Q: What is the target, and where does the binder sit?

A: It is a phosphopantetheine binding protein from Streptomycetaceae. The site is a mostly helical patch of hydrophobic side chains with charged neighbours. All structures and binding outcomes here are computed, not measured.

Q: The target sequence is MRSDDFGALVAEQLAAMLDELGGPALSPAEILGDERTRNRDLTELGLGSLDWMRLAVRIGNETGLELPQSALVDQGSRTVAGWARALAAVAEPGAPAR

The starting 86-residue minibinder is MPNLTPEERLIVKTVRLFVRDEMGYPPAQAARVTEAAYRRLVGGLSIEELGIKPDDPDFSIFVRALLLVKSRADVLDYARRNGIRA

Backbone model:
Amino acid sequence: MRSDDFGALVAEQLAAMLDELGGPALSPAEILGDERTRNRDLTELGLGSLDWMRLAVRIGNETGLELPQSALVDQGSRTVAGWARALAAVAEPGAPAR
Amino acid sequence: MPNLTPEERLIVKTVRLFVRDEMGYPPAQAARVTEAAYRRLVGGLSIEELGIKPDDPDFSIFVRALLLVKSRADVLDYARRNGIRA
């Protein structure tokens, strides 16, 4: 799966979770189309710590991939764009094509 | 722990249930992770002070779970939304 596909998946899961929580009404297209939004720290988008960890679990379940620790703890990396890059990186080196 | 306030007991229980049921870890791993979260919550320990080493087979699990206790308010809100009681 390419980085663009991972970006769409992360944005879709983020939008679904924000809707569940009654947070800001952001569509996946709005998230992906706005550089500031897709690079904004996920913990600053109205998600509590369990909620954004649940987001990480959902993405792991959907992709079969595990986000690296840096994507969870580094402010510059725990973003829609950062998670998309991290997932693409994990998917390429040594990963089965399956 | 007899010294925990009702809120602290609820937080510890919520973390335990989240690690077990949402993250899907076996009870032994959930217990290890919950103990670390409790020490962080009550003792104010950093990840370094907890002594969790990168070569621990559960290292990734510890890192992910310890992020859960970053805010008491977030954990309590989750507990309320999910019907978790002390």

How do they meet?

A: Binder Phe18 in helix 1 and Tyr78 in helix 4 rest against target Leu50 and Arg54, while helix 3 covers target Met53 and Leu72. Binder Glu22, Arg64 and Arg81 form salt bridges with target Arg54, Glu66 and Asp51, respectively.

Q: Call the best binder so far the parent sequence. Is complex formation favoured or disfavoured by the binder replacements p.Phe18Met/p.Arg64His?

A: Disfavoured, by prediction. Phe18 touches target Leu50, Met53 and Arg54, and Arg64 pairs with target Glu66. The variant cannot be placed reliably; losing either the ring or the charge may be responsible.

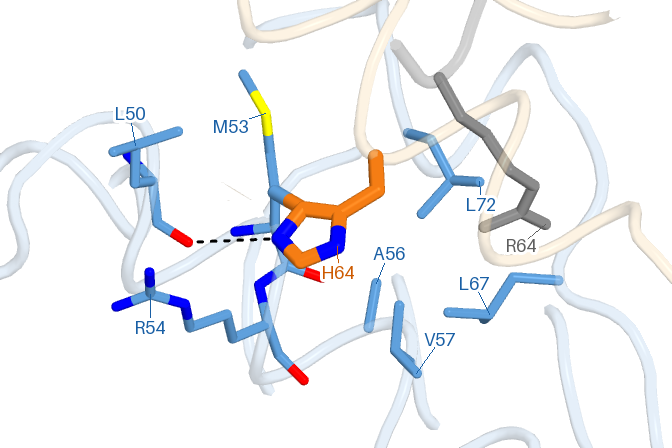
Close-up of p.Arg64His near target Met53, Leu67 and Leu72, with the old side chain gray, the new orange and target residues blue. The close-ups each come from a single predicted structure, whose polar contacts are dashed; the discussion ignores those that don't recur across predictions.

Q: Assess whether p.Ile61Pro/p.Asp74Glu damages binding.

A: It doesn't; predicted binding improves, making this the parent sequence. Pro61 grazes target Gln69, where isoleucine has no steady contact. Glu74 hydrogen-bonds to target Ser49, replacing aspartate's bond to that residue's backbone. The binder shifts, losing some helix 3 packing but bringing its Phe62 onto target Met53, Ala56 and Val57. Neither replacement can be credited alone.

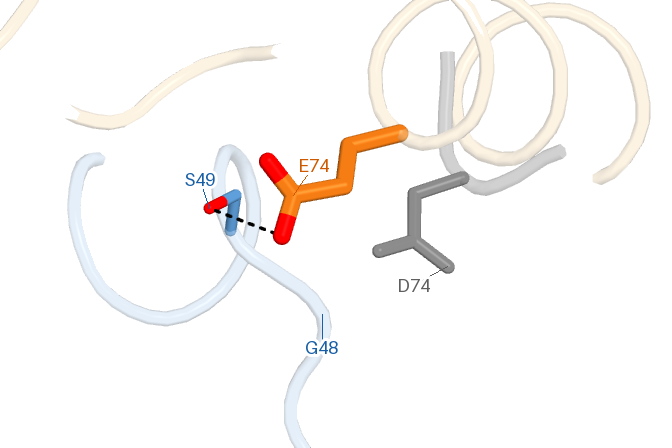
Replacement p.Asp74Glu beside target Gly48 and Ser49.

Q: Would p.Glu22Phe/p.Ser46Thr be expected to raise or lower binding relative to the parent sequence?

A: Lower it sharply, most likely. No dependable pose emerges. Ser46 has no steady target contact, so suspicion falls on Glu22, whose salt bridge to target Arg54 phenylalanine cannot make.

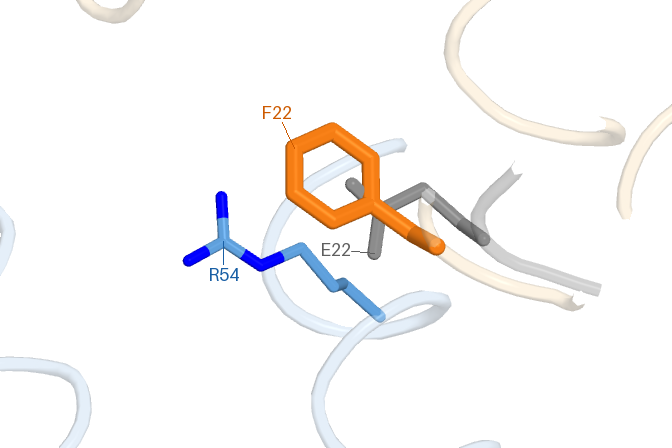
Replacement p.Glu22Phe beside target Arg54.

Q: Does the p.Val75Met variant bind more tightly than the parent sequence?

A: No, less tightly, as modelled. Val75 only brushes target Leu50. The longer methionine may fit poorly, but its placement is uncertain and the contacts don't explain the loss.

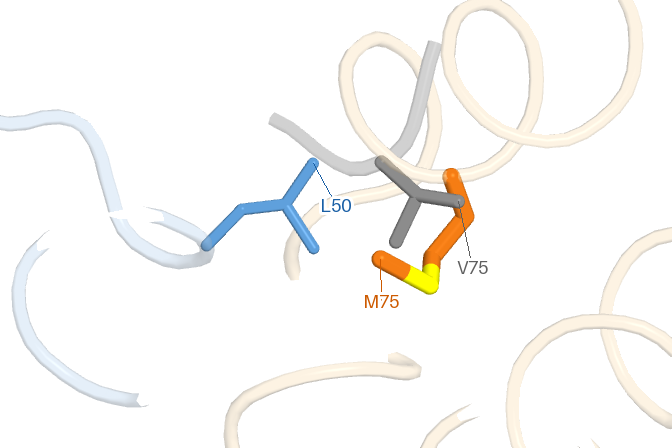
Replacement p.Val75Met beside target Leu50.

Q: Would p.Glu22Gln/p.Ala65Leu bind better or worse?

A: Neither; it is predicted to be about the same, so the parent sequence stays. Gln22 still lies against target Arg54, without the salt bridge. Leu65 extends alanine's contact with target Leu72 to Trp52, Met53 and Val73, while contacts elsewhere with target Ser49 diminish. Gains and losses may cancel.

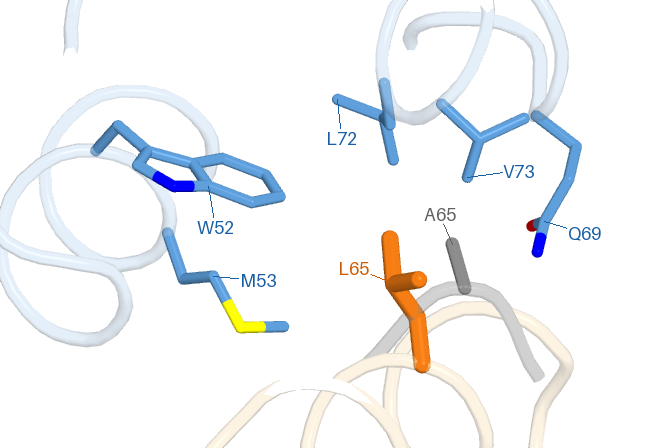
Replacement p.Ala65Leu among target Trp52, Met53, Leu72 and Val73.

Q: Is complex formation favoured or disfavoured by p.Glu22Tyr/p.Pro61Asn?

A: Disfavoured in the prediction, with no trustworthy pose. This round removes both the charge facing target Arg54 and a proline that may shape binder helix 3.

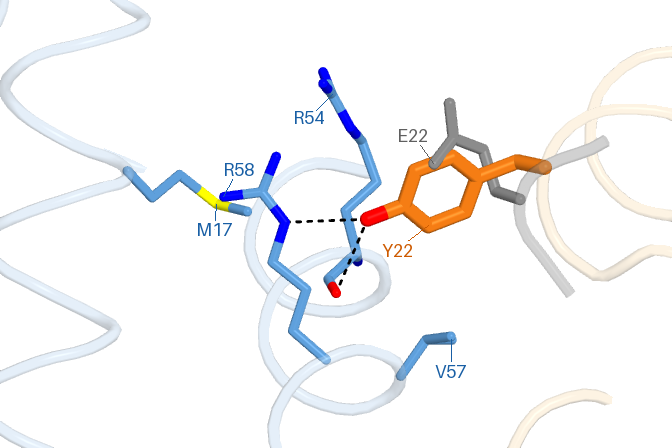
Replacement p.Glu22Tyr near target Arg54, Val57 and Arg58.

Q: Assess whether p.Phe62Val/p.Arg64Tyr damages binding.

A: It does; computed binding suffers. Phe62 spans target Met53, Ala56, Val57, Glu66 and Leu72, whereas Arg64 now only skims target Gln69. The new arrangement is unresolved, but valine is probably too small to cover that patch.

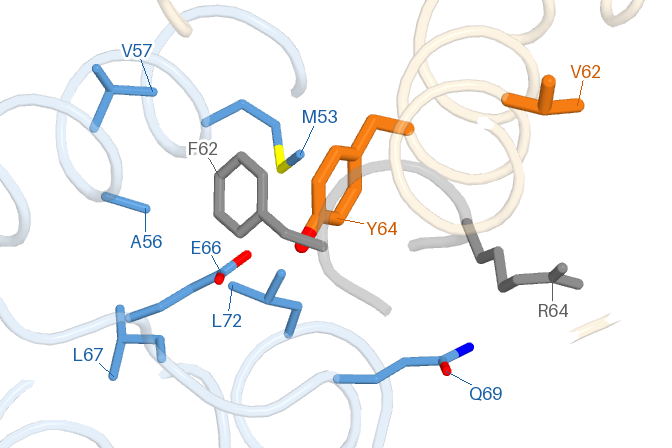
Replacements p.Phe62Val/p.Arg64Tyr overlaid on the parent pose, near target Met53, Val57 and Gln69.

Q: Would p.Glu22His/p.Phe62Leu be expected to raise or lower binding?

A: Lower it greatly, most likely. The variant finds no convincing position. It gives up the acid facing target Arg54 and the ring over target Ala56 and Val57, and those losses may add up.

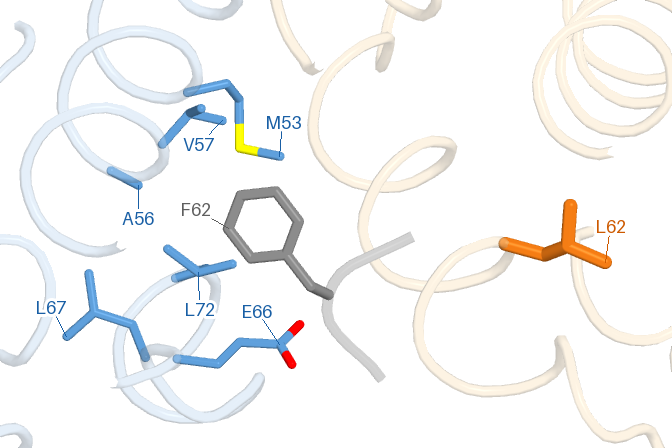
Replacement p.Phe62Leu overlaid on the parent pose, near target Met53, Ala56 and Val57.

Q: Does p.Phe18Gln/p.Ser60Arg bind more tightly than the parent sequence?

A: No, far less tightly, by prediction. Ser60 hardly reaches target Glu66, but Phe18 lies on target Leu50 and Met53, which polar glutamine would presumably suit poorly. The new contacts cannot be assigned.

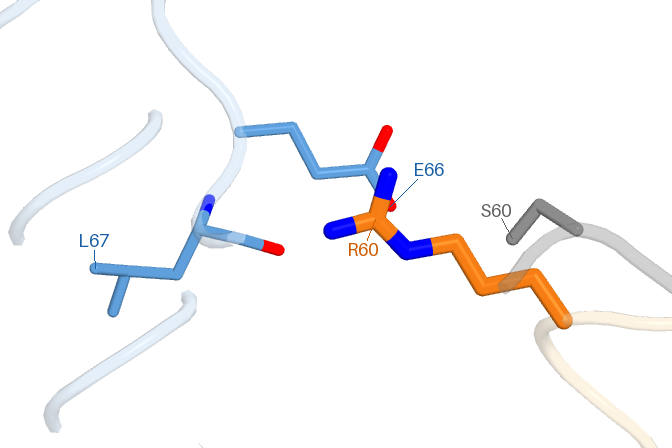
Replacement p.Ser60Arg overlaid on the parent pose, near target Glu66 and Leu67.

Q: Would p.Tyr78Asn/p.Asn82Tyr bind better or worse?

A: Much worse, as modelled, and without a reliable pose. Both original residues hydrogen-bond to target Arg54, and Tyr78 also covers target Leu50. The ring and amide apparently cannot trade places.

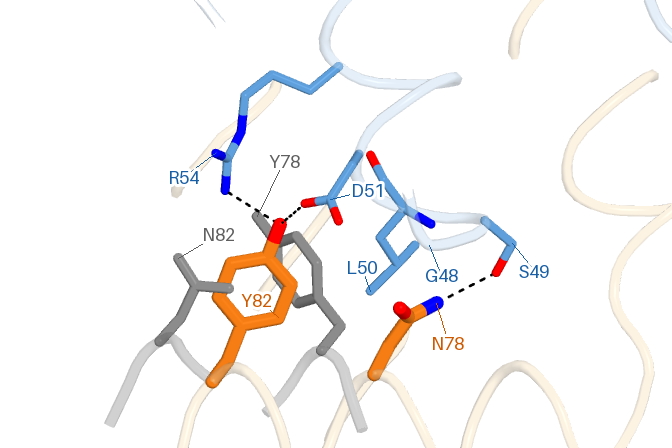
Replacements p.Tyr78Asn/p.Asn82Tyr near target Leu50, Asp51 and Arg54.

Q: Is complex formation favoured or disfavoured by p.Val19Leu/p.Lys70Val?

A: Favoured, by prediction, and both join the parent sequence. Lys70 only grazes target Ser49, while Val70 meets target Leu50, a plausible hydrophobic match. Binder Leu68 gains packing against target Val73, and binder Val69 against target Ser49 and Met53, though its backbone hydrogen bond to that serine goes. Position 19 has no steady contact either way, but could act indirectly.

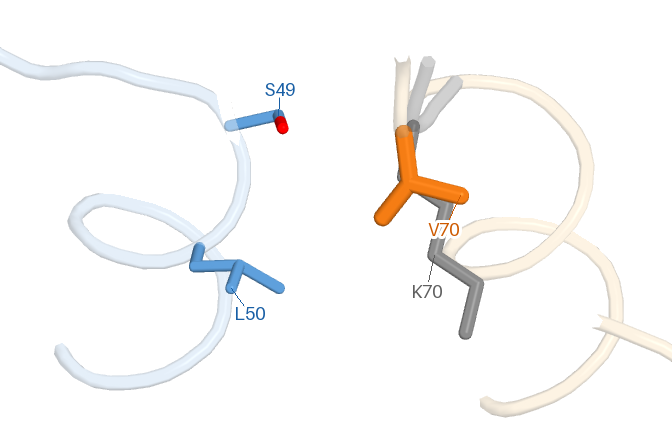
Replacement p.Lys70Val beside target Ser49 and Leu50.

Q: Assess whether p.Leu68Val/p.Tyr78Arg damages binding.

A: It does; predicted binding suffers. Val68 still touches target Val73. Arg78 retains contact with target Leu50 but exchanges tyrosine's hydrogen bond to target Arg54 for a salt bridge with target Asp51. The added charge pair seems not to repay what is lost.

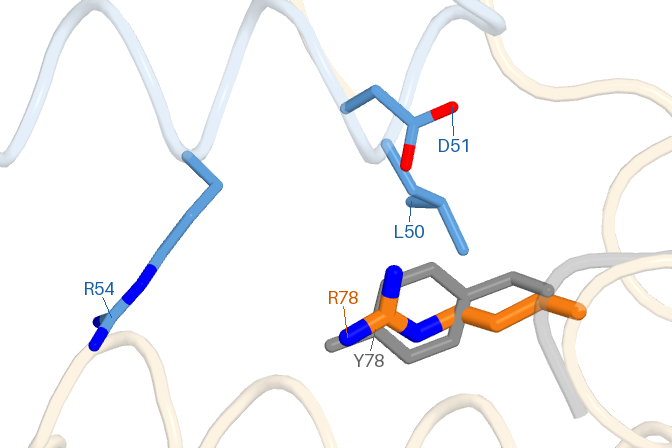
Replacement p.Tyr78Arg near target Leu50, Asp51 and Arg54.

Q: Would p.Glu49Asp/p.Val70Gly be expected to raise or lower binding?

A: Lower it substantially, most likely. Binder Glu49 has no steady target contact, while glycine removes the side chain touching target Leu50 and may loosen the loop. With the pose uncertain, that remains an inference.

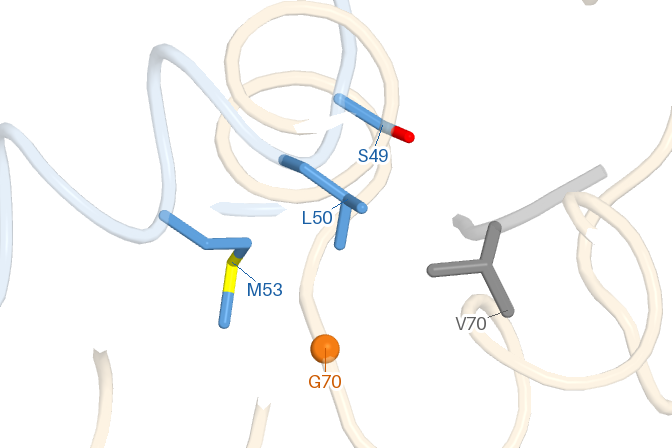
Replacement p.Val70Gly overlaid on the parent pose, near target Ser49, Leu50 and Met53.

Q: Does p.Phe62Leu/p.Ala65Ile bind more tightly than the parent sequence?

A: No, less tightly, as computed. Leu62 keeps target Met53 but loses Ala56, Val57 and Leu72. Ile65 reaches further than alanine, including to target Trp52 and Val73, yet binder Leu68 and Val69 lose packing. Bulk at 65 apparently cannot make up for the ring at 62.

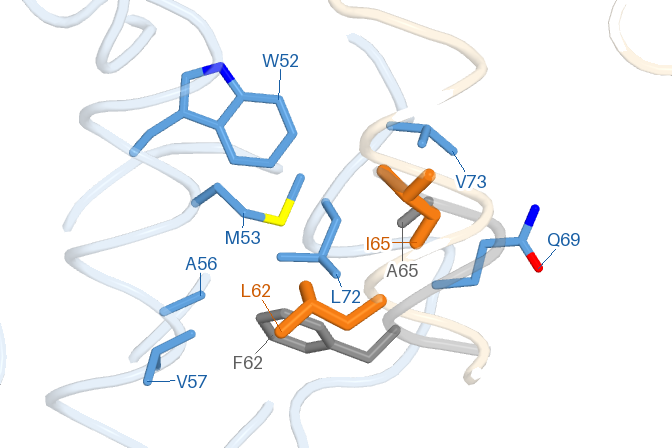
Replacements p.Phe62Leu/p.Ala65Ile among target Trp52, Met53, Val57 and Leu72.

Q: Would p.Phe18Asn/p.Glu74Leu bind better or worse?

A: Far worse, by prediction, with no settled placement. Asparagine lacks the broad nonpolar face that meets target Leu50 and Met53, and leucine's side chain cannot hydrogen-bond to target Ser49. Either could matter.

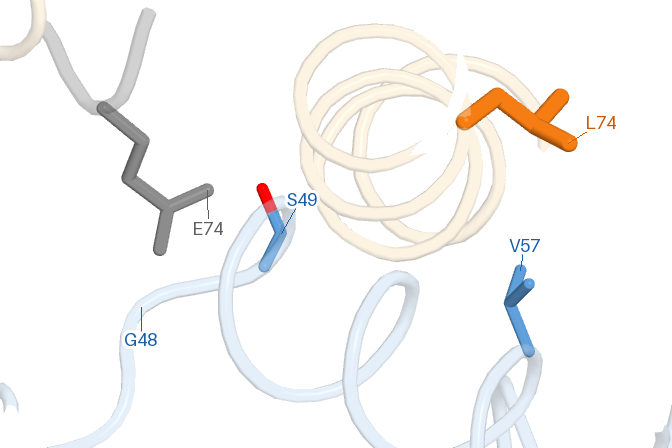
Replacement p.Glu74Leu overlaid on the parent pose, with target Gly48 and Ser49.

Q: Is complex formation favoured or disfavoured by p.Ala65Val/p.Glu74His?

A: Neither; predicted formation is essentially unaffected, and the parent sequence stays. His74 preserves the hydrogen bond to target Ser49. Val65 adds target Gln69 and Val73, but binder Leu68 and Val69 lose contacts, suggesting that packing is merely redistributed.

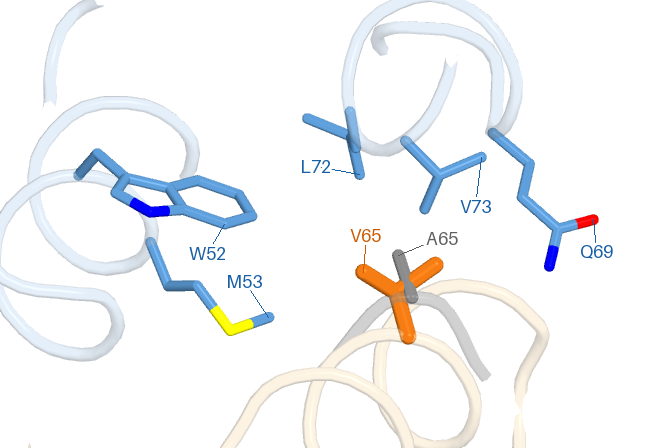
Replacement p.Ala65Val near target Gln69, Leu72 and Val73.

Q: Assess whether p.Glu74Asp damages binding.

A: It doesn't; predicted binding improves, and the replacement is kept. Asp74 retains glutamate's contacts with target Ser49, adds a hydrogen bond to its backbone and touches target Gly48. The shorter acid seems to fit more closely. This restores the starting residue, hinting that Pro61 drives the second round's gain, although the surrounding sequence now differs.

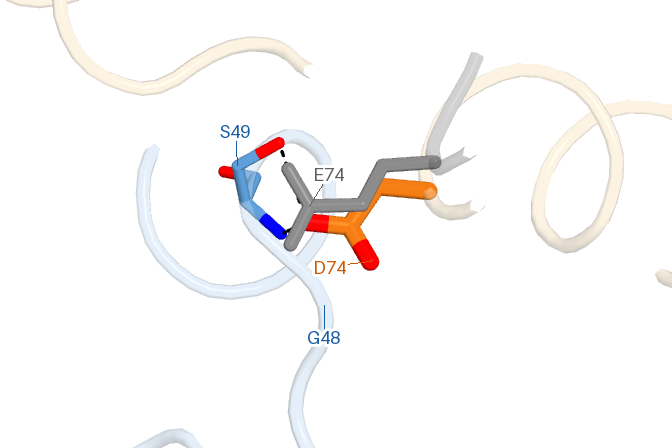
Replacement p.Glu74Asp beside target Gly48 and Ser49.

Q: Which design is best overall?

A: It carries p.Val19Leu/p.Ile61Pro/p.Lys70Val, and is predicted to bind far better than the start, with a confidently modelled interface. Its sequence is MPNLTPEERLIVKTVRLFLRDEMGYPPAQAARVTEAAYRRLVGGLSIEELGIKPDDPDFSPFVRALLLVVSRADVLDYARRNGIRA

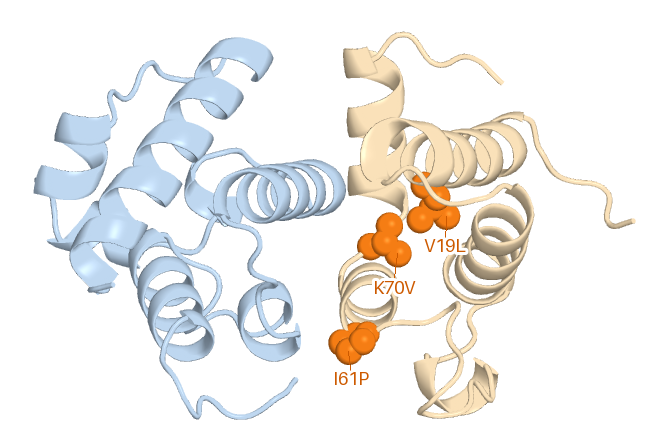
The final complex, with the target pale blue, the binder pale orange and side chains differing from the start as orange spheres.

Q: What does this target want from a binder?

A: The predictions favour aromatic cover for its hydrophobic surface: binder Phe18 on target Leu50 and Met53, Phe62 across target Met53, Ala56, Val57 and Leu72, and Tyr78 on target Leu50. Around these they favour polar partners: binder Glu22, Tyr78 and Asn82 for target Arg54, binder Arg81 for target Asp51, and the binder's short Asp74 for target Gly48 and Ser49.

Binder Ala65, Leu66, Leu68 and Val69 complete the nonpolar face, with no evident gain from enlarging position 65. Binder Pro61, Leu19 and Val70 accompany improvements but are not among the final contacts, so any help may be indirect.

The predictions discourage replacing the binder's interface rings, or putting an aromatic residue at 22, glycine at 70 or methionine at 75. Of these warnings, only the last rests on an isolated replacement.